# Antibody substitutions against a Caulobacteraceae response regulator

The site on this Caulobacteraceae response regulator poses a mixed chemical problem. Its helices set glutamates and an arginine among nonpolar side chains, and a strand exposes backbone hydrogen-bonding groups. An antibody Fv has to cover the greasy surface while finding partners for the polar groups it buries.

Target sequence: MNSRGRVLIAEDQALIAALIEATLDEEGYLVTTVHSGADAIAALGGSAPPFDVLVTDIRMEPGPDGWTVATAAREARPEIAVVYMTGDSMAAWRARGVAGSVLLAKPFVPEQVLAAIAGLLEGRADP

Starting Fv: VH: EVQLQQSGAELVRPGALVKLSCKASGFTIRVFFMHWVKQRPEQGLEWIGRIEPRSGDTIYDPKFQGKASITADTSSNTAYLQLSSLTSEDTAVYYCARAIFSYNTEVLDYWGQGTSVTVSS VL: DIQMTQSPASLSVSVGETVTITCRASENINYSLAWYQQKQGKSPQLLVYAADLLADGVPSRFSGSGSGTQYSLKINSLQSEDFGNYYCQHGSFNSPWTFGGGTKLEIK

Folding the sequences together gives this model.
């Protein structure tokens, strides 16, 4: 059975993380969920096979923020798809977001995360 | 590659009902929002409404409430637009389009080729 | 609810010129604006989203700008393939969408 891809979710609010995870799992993604930037970076460095997608909240206190997590993800896998989730303005993402990333403004529903991931992966070649 | 293939031209009489289809390939409509847009001859674009195929949830422009009904069939990867009680004002090209998200908005990144509907007495 | 006023309705210009098309919203739309190009006989295609981000494959001679209620699409060094109709669009996830009235860009 083929997965639609491996997704790392970095979200410090456990209920939000659980809702996103359930939505992606229902659609056939293999999801790993962490609740801090430090755990996200650890997962990125240790994963085999590597993640296809990072979904990260920007603010995750204490520890590394989503900007730092996304940079680490691109160092580990330059082509990894990145979705940011933010309560902040678009300006911060324009300045600090990794190339080709998508920003979702809170409040959002989990289906928007699902659509963002699907849109980012659509251009990849299918075997 | 992403494609939206719409059904063929329709020539219909006033008062009739027509159902247009929009079949997707290269992506699964289940997880995307699908939109319909009307364009009368030599006129601009009018948004009709959209559906989330996964849930069946729809939103319509108030002008199309009661006129348009948008549905989707995820098993056939197809979205539909049904137009009822047709009049000459419904003569137009109808486009389906896929939405993507950017920040706090949706935009239409792929469009079907359009379906011409002509209502003639 | 939100009204989009697009201007001009038409332009007659030559290849190589620079053009600017404007779109005014009836209230602050906070960068929630896209631009579409429709060549004669073709479907619309996305050019710009989030006010100033270019869609994939769009040439860099296109640029979007603006904030609040006023937004612009600029085409530098117009090419023959750029003629056609241009539409701005505002839409949010939970509300009805609005297109501007369109701008017809014609060869002089």

Structures and outcomes alike come from computation, with no experiment behind them. Binder residues are marked HC (heavy chain) or LC (light chain), and unmarked residues belong to the target. Numbering is sequential along each chain rather than by an antibody scheme. Each variant is compared with the working design, the best one so far.

## 1. HC F101L

With HC F101L, predicted binding is weaker. The CDR-H3 phenylalanine rests against the target's strand residue L104 and helix residues Q112 and A115. Leucine is smaller and lacks a flat face, so it may fill this space less well, although the variant has no reliable pose to confirm that. Phenylalanine stays.

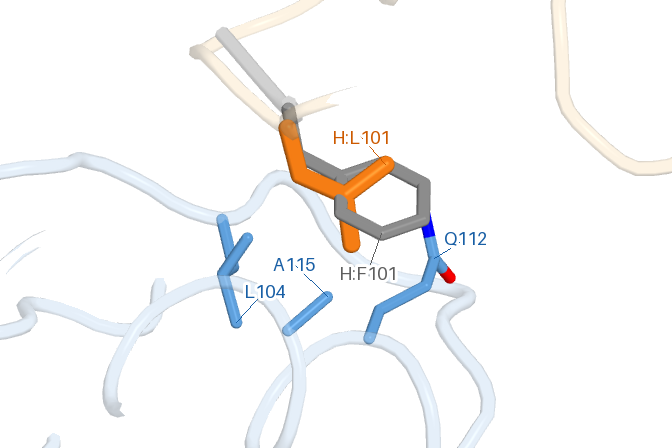
HC F101L near target L104, Q112 and A115, with the old side chain gray, the new one orange and target residues blue. Throughout, dashed lines are the polar contacts of just the one model drawn; the text follows the consensus of the predictions, so the two can differ.

## 2. HC R54K/Y103W

HC R54K/Y103W ranks worse and is dropped. HC R54, in CDR-H2, forms salt bridges with E26, E27 and E111 and touches L114. HC Y103, in CDR-H3, lies against S89, M90, L103 and A105, and its backbone hydrogen-bonds to that of the last two. Lysine offers fewer hydrogen-bond donors and tryptophan needs more room, but the variant cannot be placed with confidence, and either could be responsible.

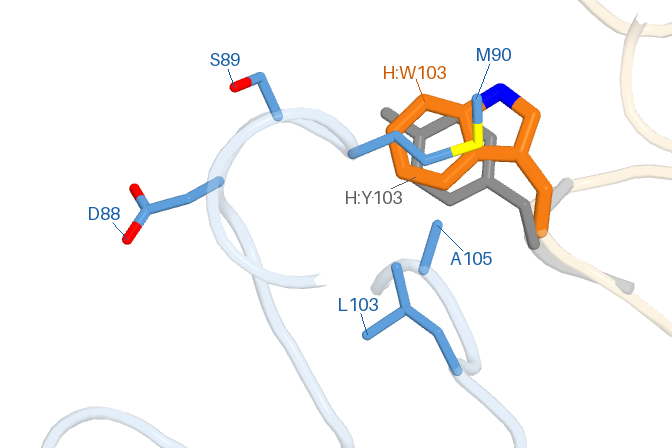
HC Y103W beside target D88, S89, M90, L103 and A105.

## 3. LC Y31D

LC Y31D is predicted to stabilize the complex. The CDR-L1 tyrosine only grazes M90, whereas aspartate forms a salt bridge with R94 on the same target helix. That arginine already pairs with LC D52, and its broad guanidinium group can serve two carboxylates. Trading a marginal contact for a charge pair probably explains the gain, and LC D31 joins the working design.

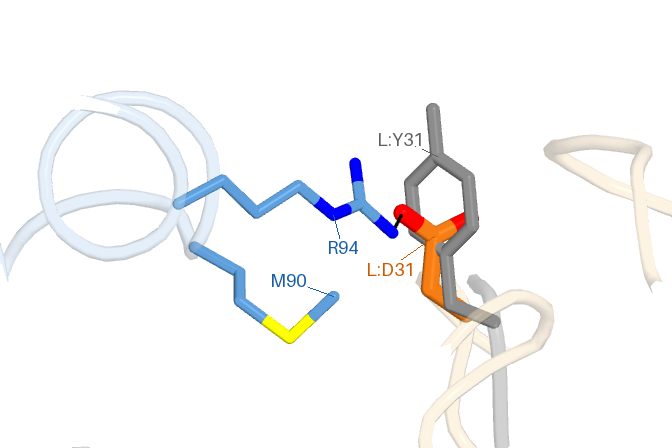
LC Y31D with target M90 and R94.

## 4. HC Y103M

Predicted affinity is far lower with HC Y103M. In the working design, the tyrosine adds a hydrogen bond with the backbone of loop residue D88 to its packing and strand pairing. Methionine has neither a rigid ring nor a hydroxyl, and no dependable pose emerges. As the only substitution here, it shows how much the modelled interface relies on this tyrosine, which is retained.

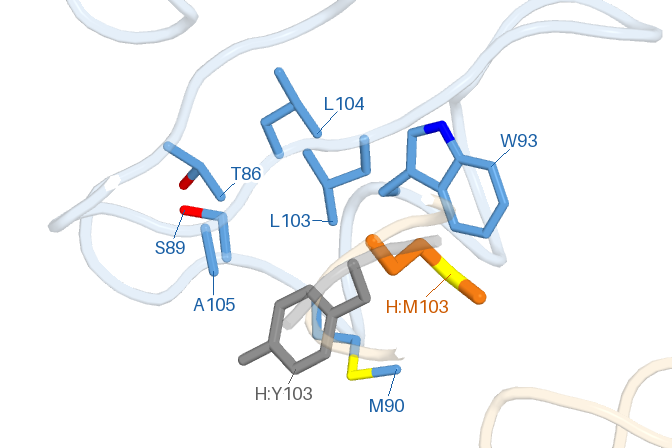
HC Y103M among target T86, S89, M90, W93, L103 and A105.

## 5. HC F101W/N104S

The CDR-H3 pair HC F101W/N104S ranks far worse and is discarded. HC F101 contacts target L104 and Q112, while HC N104 scarcely reaches A105. The variant's placement is uncertain. Tryptophan may be too bulky here, which together with variant 1 would suggest a space suited to phenylalanine, but serine could also disturb the loop.

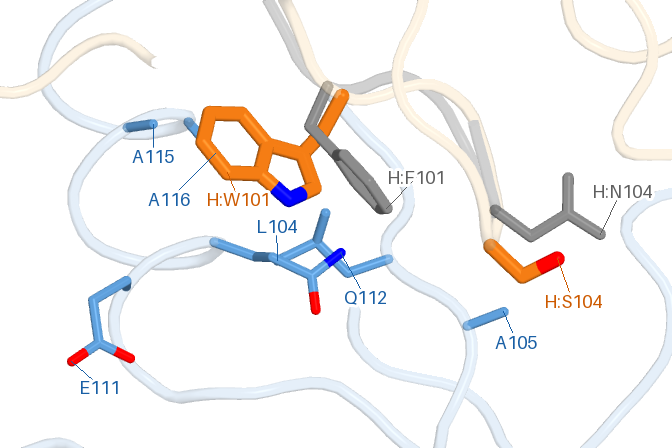
HC F101W/N104S near target L104, A105, Q112 and A115.

## 6. HC F27E/Y103S

HC F27E/Y103S is predicted to destabilize the complex severely, so the working design stands. Serine removes the ring that lies over M90 and the target strand, and it is probably too short to reach the D88 backbone. In CDR-H1, HC F27 only brushes E122, but a glutamate there could repel that acid. With no trustworthy pose, both explanations remain conjecture.

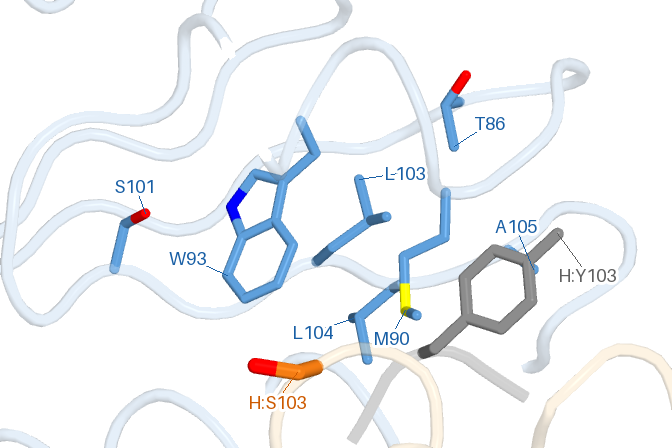
HC Y103S, with the variant laid onto the earlier design's pose, near target T86, M90, W93, L103 and A105.

## 7. HC V31P/S102I

Predicted binding is stronger with HC V31P/S102I, and both are carried forward. In CDR-H1, valine contacts E27 and L114, while proline contacts L114 and A118. In CDR-H3, serine hardly touches target L103, but isoleucine packs against W93 and V102, a nonpolar patch well suited to an aliphatic side chain. HC Y103 also gains contact with T86, and HC F101 loses L104. The new hydrophobic packing is a plausible cause, though the two substitutions are not separated.

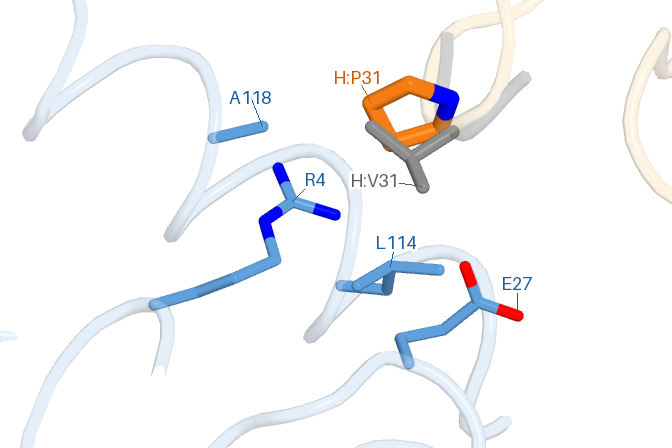
HC V31P with target E27, L114 and A118.

## 8. HC P31V/E52Q

HC P31V/E52Q ranks better and becomes the working design. The restored valine keeps L114 but gives up proline's contact with A118. In CDR-H2, HC E52 sits against E111, putting two negative charges close together. Glutamine is about the same size and keeps the contact without the charge. Relief of that repulsion is the likely benefit, although the reversion may contribute.

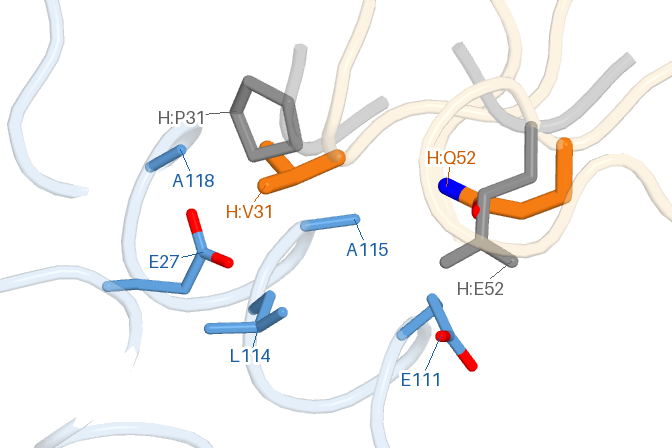
HC P31V/E52Q near target E27, E111, L114 and A118.

## 9. HC Y103N and LC F93L

Combining HC Y103N with LC F93L gives lower predicted affinity, and neither is kept. Asparagine touches only W93, losing the tyrosine's broad packing and its hydrogen bonds to D88, L103 and A105. In CDR-L3, leucine contacts V109 and Q112 just as phenylalanine does. HC R30 and HC V31 gain packing against E27, apparently too little to compensate. The contacts point to the missing tyrosine as the main cost.

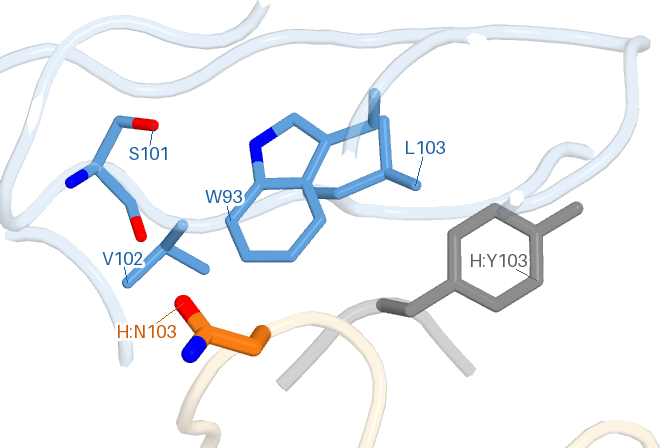
HC Y103N, with the old binder laid onto the new pose, near target W93, V102 and L103.

## 10. HC F32Y and LC F93R

With HC F32Y and LC F93R, predicted binding is essentially unchanged. The CDR-H1 phenylalanine covers A115, A118 and G119. Tyrosine still covers the alanines and hydrogen-bonds to E122 and the G119 backbone. The arginine keeps the contacts with V109 and Q112 and adds a hydrogen bond to Q112. These bonds may only repay the cost of taking polar groups out of water, or the substitutions may offset each other. Both phenylalanines stay.

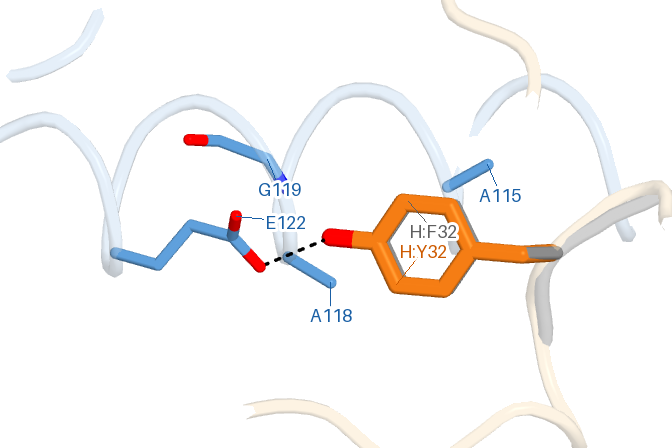
HC F32Y against target A115, A118, G119 and E122.

## 11. HC Y103H and LC D52E

Together, HC Y103H and LC D52E rank far worse and are set aside. Histidine preserves the backbone pairing and the packing on M90, L103 and A105, but loses T86, D88 and S89, including the hydrogen bond to D88. In CDR-L2, the longer glutamate gives up aspartate's salt bridge and barely meets R94, so matching the charge does not ensure a match in geometry. HC V31 gains contact with E27. Either loss could account for the decline.

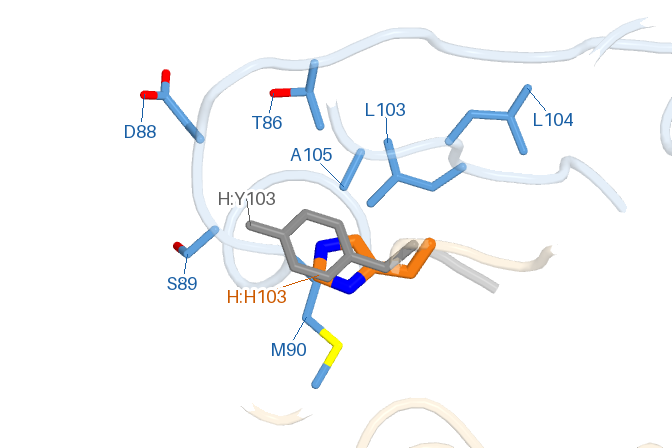
HC Y103H with target T86, D88, S89, M90, L103 and A105.

## 12. HC I102L/V107T

Predicted affinity is higher with HC I102L/V107T, and both enter the working design. Isoleucine by now contacts only W93, whereas leucine reaches target M90, W93, V102 and L103. Branching one carbon farther from the backbone seems to let it fill the patch between helix and strand. HC R30 also gains packing against E27. HC position 107, also in CDR-H3, makes no lasting target contact as valine or threonine, so leucine is the likelier cause, though an indirect effect on the loop is possible.

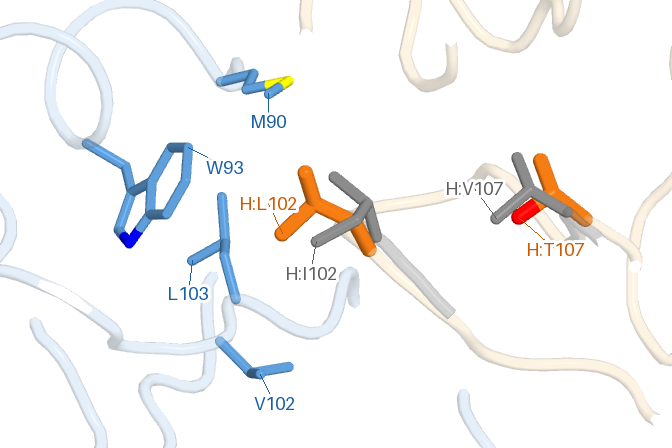
HC I102L/V107T with target M90, W93, V102 and L103.

## 13. HC Q52Y/R54Y

HC Q52Y/R54Y makes predicted binding much weaker and is not adopted. HC Q52 rests on E111, and HC R54 bridges E26, E27 and E111 while packing against E111 and L114. Two tyrosines bring bulk and no positive charge to this acidic cluster. Lost charge pairing and crowding are both reasonable explanations, but no credible pose is available to distinguish them.

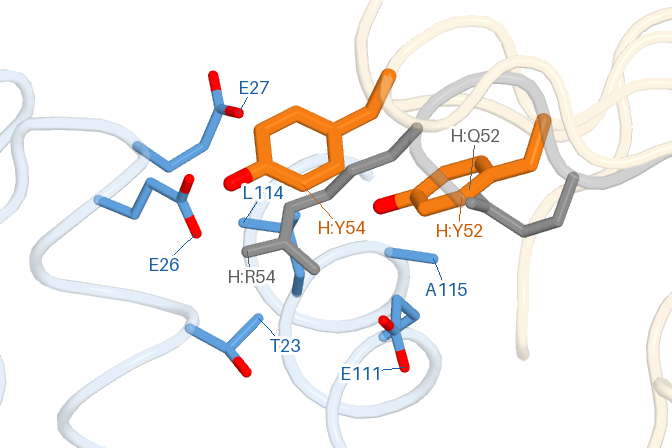
HC Q52Y/R54Y near target E26, E27, E111 and L114.

## 14. HC R54K/Y103L

For HC R54K/Y103L, predicted affinity is far lower, and the working design is retained. Lysine keeps the salt bridges to E26, E27 and E111 but loses arginine's packing. Leucine touches M90 and W93 and makes none of the tyrosine's hydrogen bonds. Its neighbor HC L102 loses those same two target residues, as though displaced. HC F33 also loses Q112, while HC V31 gains E27. Since the charge pairs survive, the disruption of CDR-H3 probably matters more.

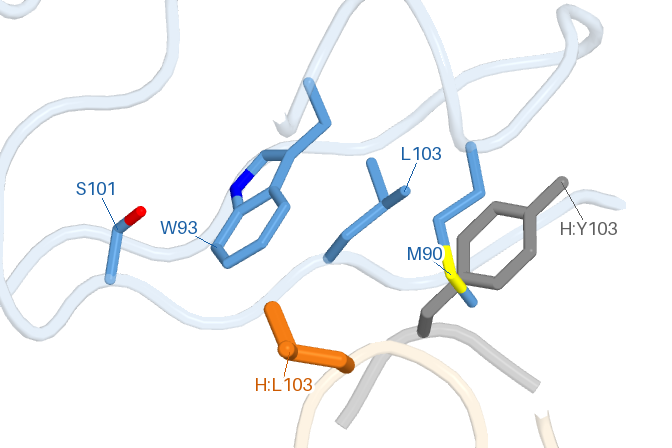
HC Y103L, with the old binder laid onto the new pose, near target M90, W93 and L103.

## 15. LC A50V/F93Y

LC A50V/F93Y ranks about the same and is not carried forward. In CDR-L2, valine repeats alanine's contact with M90 and its backbone hydrogen bond to R94. Tyrosine, like phenylalanine, lies against V109 and Q112. Neither the extra methyl groups nor the hydroxyl finds a new partner, which fits the neutral result.

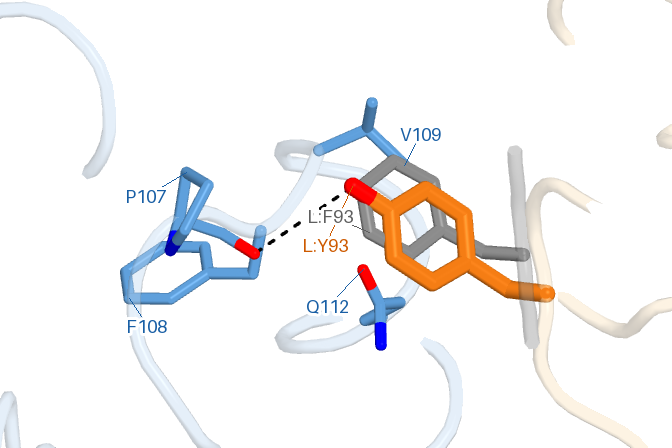
LC F93Y beside target P107, F108, V109 and Q112.

## The final design and what this target wants

Variant 12 is the best overall. It ranks far better than the starting Fv and has a confidently predicted interface. Its net substitutions are HC E52Q/S102L/V107T and LC Y31D.

Final Fv: VH: EVQLQQSGAELVRPGALVKLSCKASGFTIRVFFMHWVKQRPEQGLEWIGRIQPRSGDTIYDPKFQGKASITADTSSNTAYLQLSSLTSEDTAVYYCARAIFLYNTETLDYWGQGTSVTVSS VL: DIQMTQSPASLSVSVGETVTITCRASENINDSLAWYQQKQGKSPQLLVYAADLLADGVPSRFSGSGSGTQYSLKINSLQSEDFGNYYCQHGSFNSPWTFGGGTKLEIK

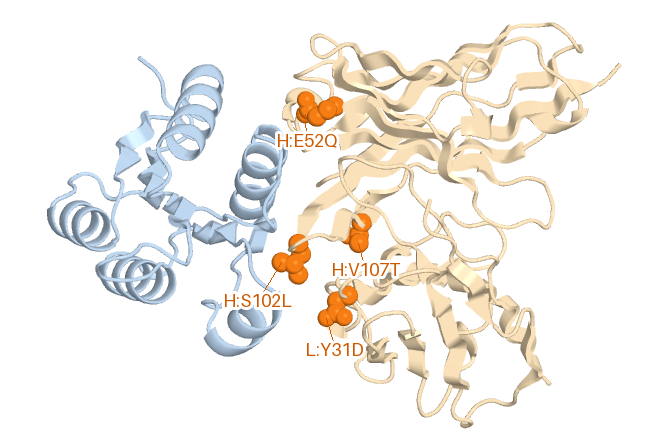
The whole final complex, with the target pale blue, the binder pale orange and side chains that differ from the start as orange spheres.

The predictions favor a CDR-H3 with three closely fitted side chains. HC F101 sits on Q112 and A115, HC L102 fills the nonpolar patch around W93, and HC Y103 packs from the D88 loop to the target strand, hydrogen-bonding to both. Every variant replacing HC F101 or HC Y103 ranks worse, whether the new residue is smaller or larger, although most carry a second substitution.

Around this core, the predictions favor complementary charge. HC R54 meets E26, E27 and E111, HC R30 pairs with E27, and HC R98 pairs with E122. Aspartates at LC 31 and LC 52 engage R94, and neutral glutamine at HC 52 suits E111. LC 93 appears more forgiving, keeping its contacts with several side chains, and added hydrogen bonds there and at HC 32 bring no net predicted gain.

The changes to avoid, on these predictions, are replacing either CDR-H3 aromatic, placing an acid against the target's glutamates, and removing the positive charge at HC 54. Lengthening LC D52 also appears to cost its salt bridge.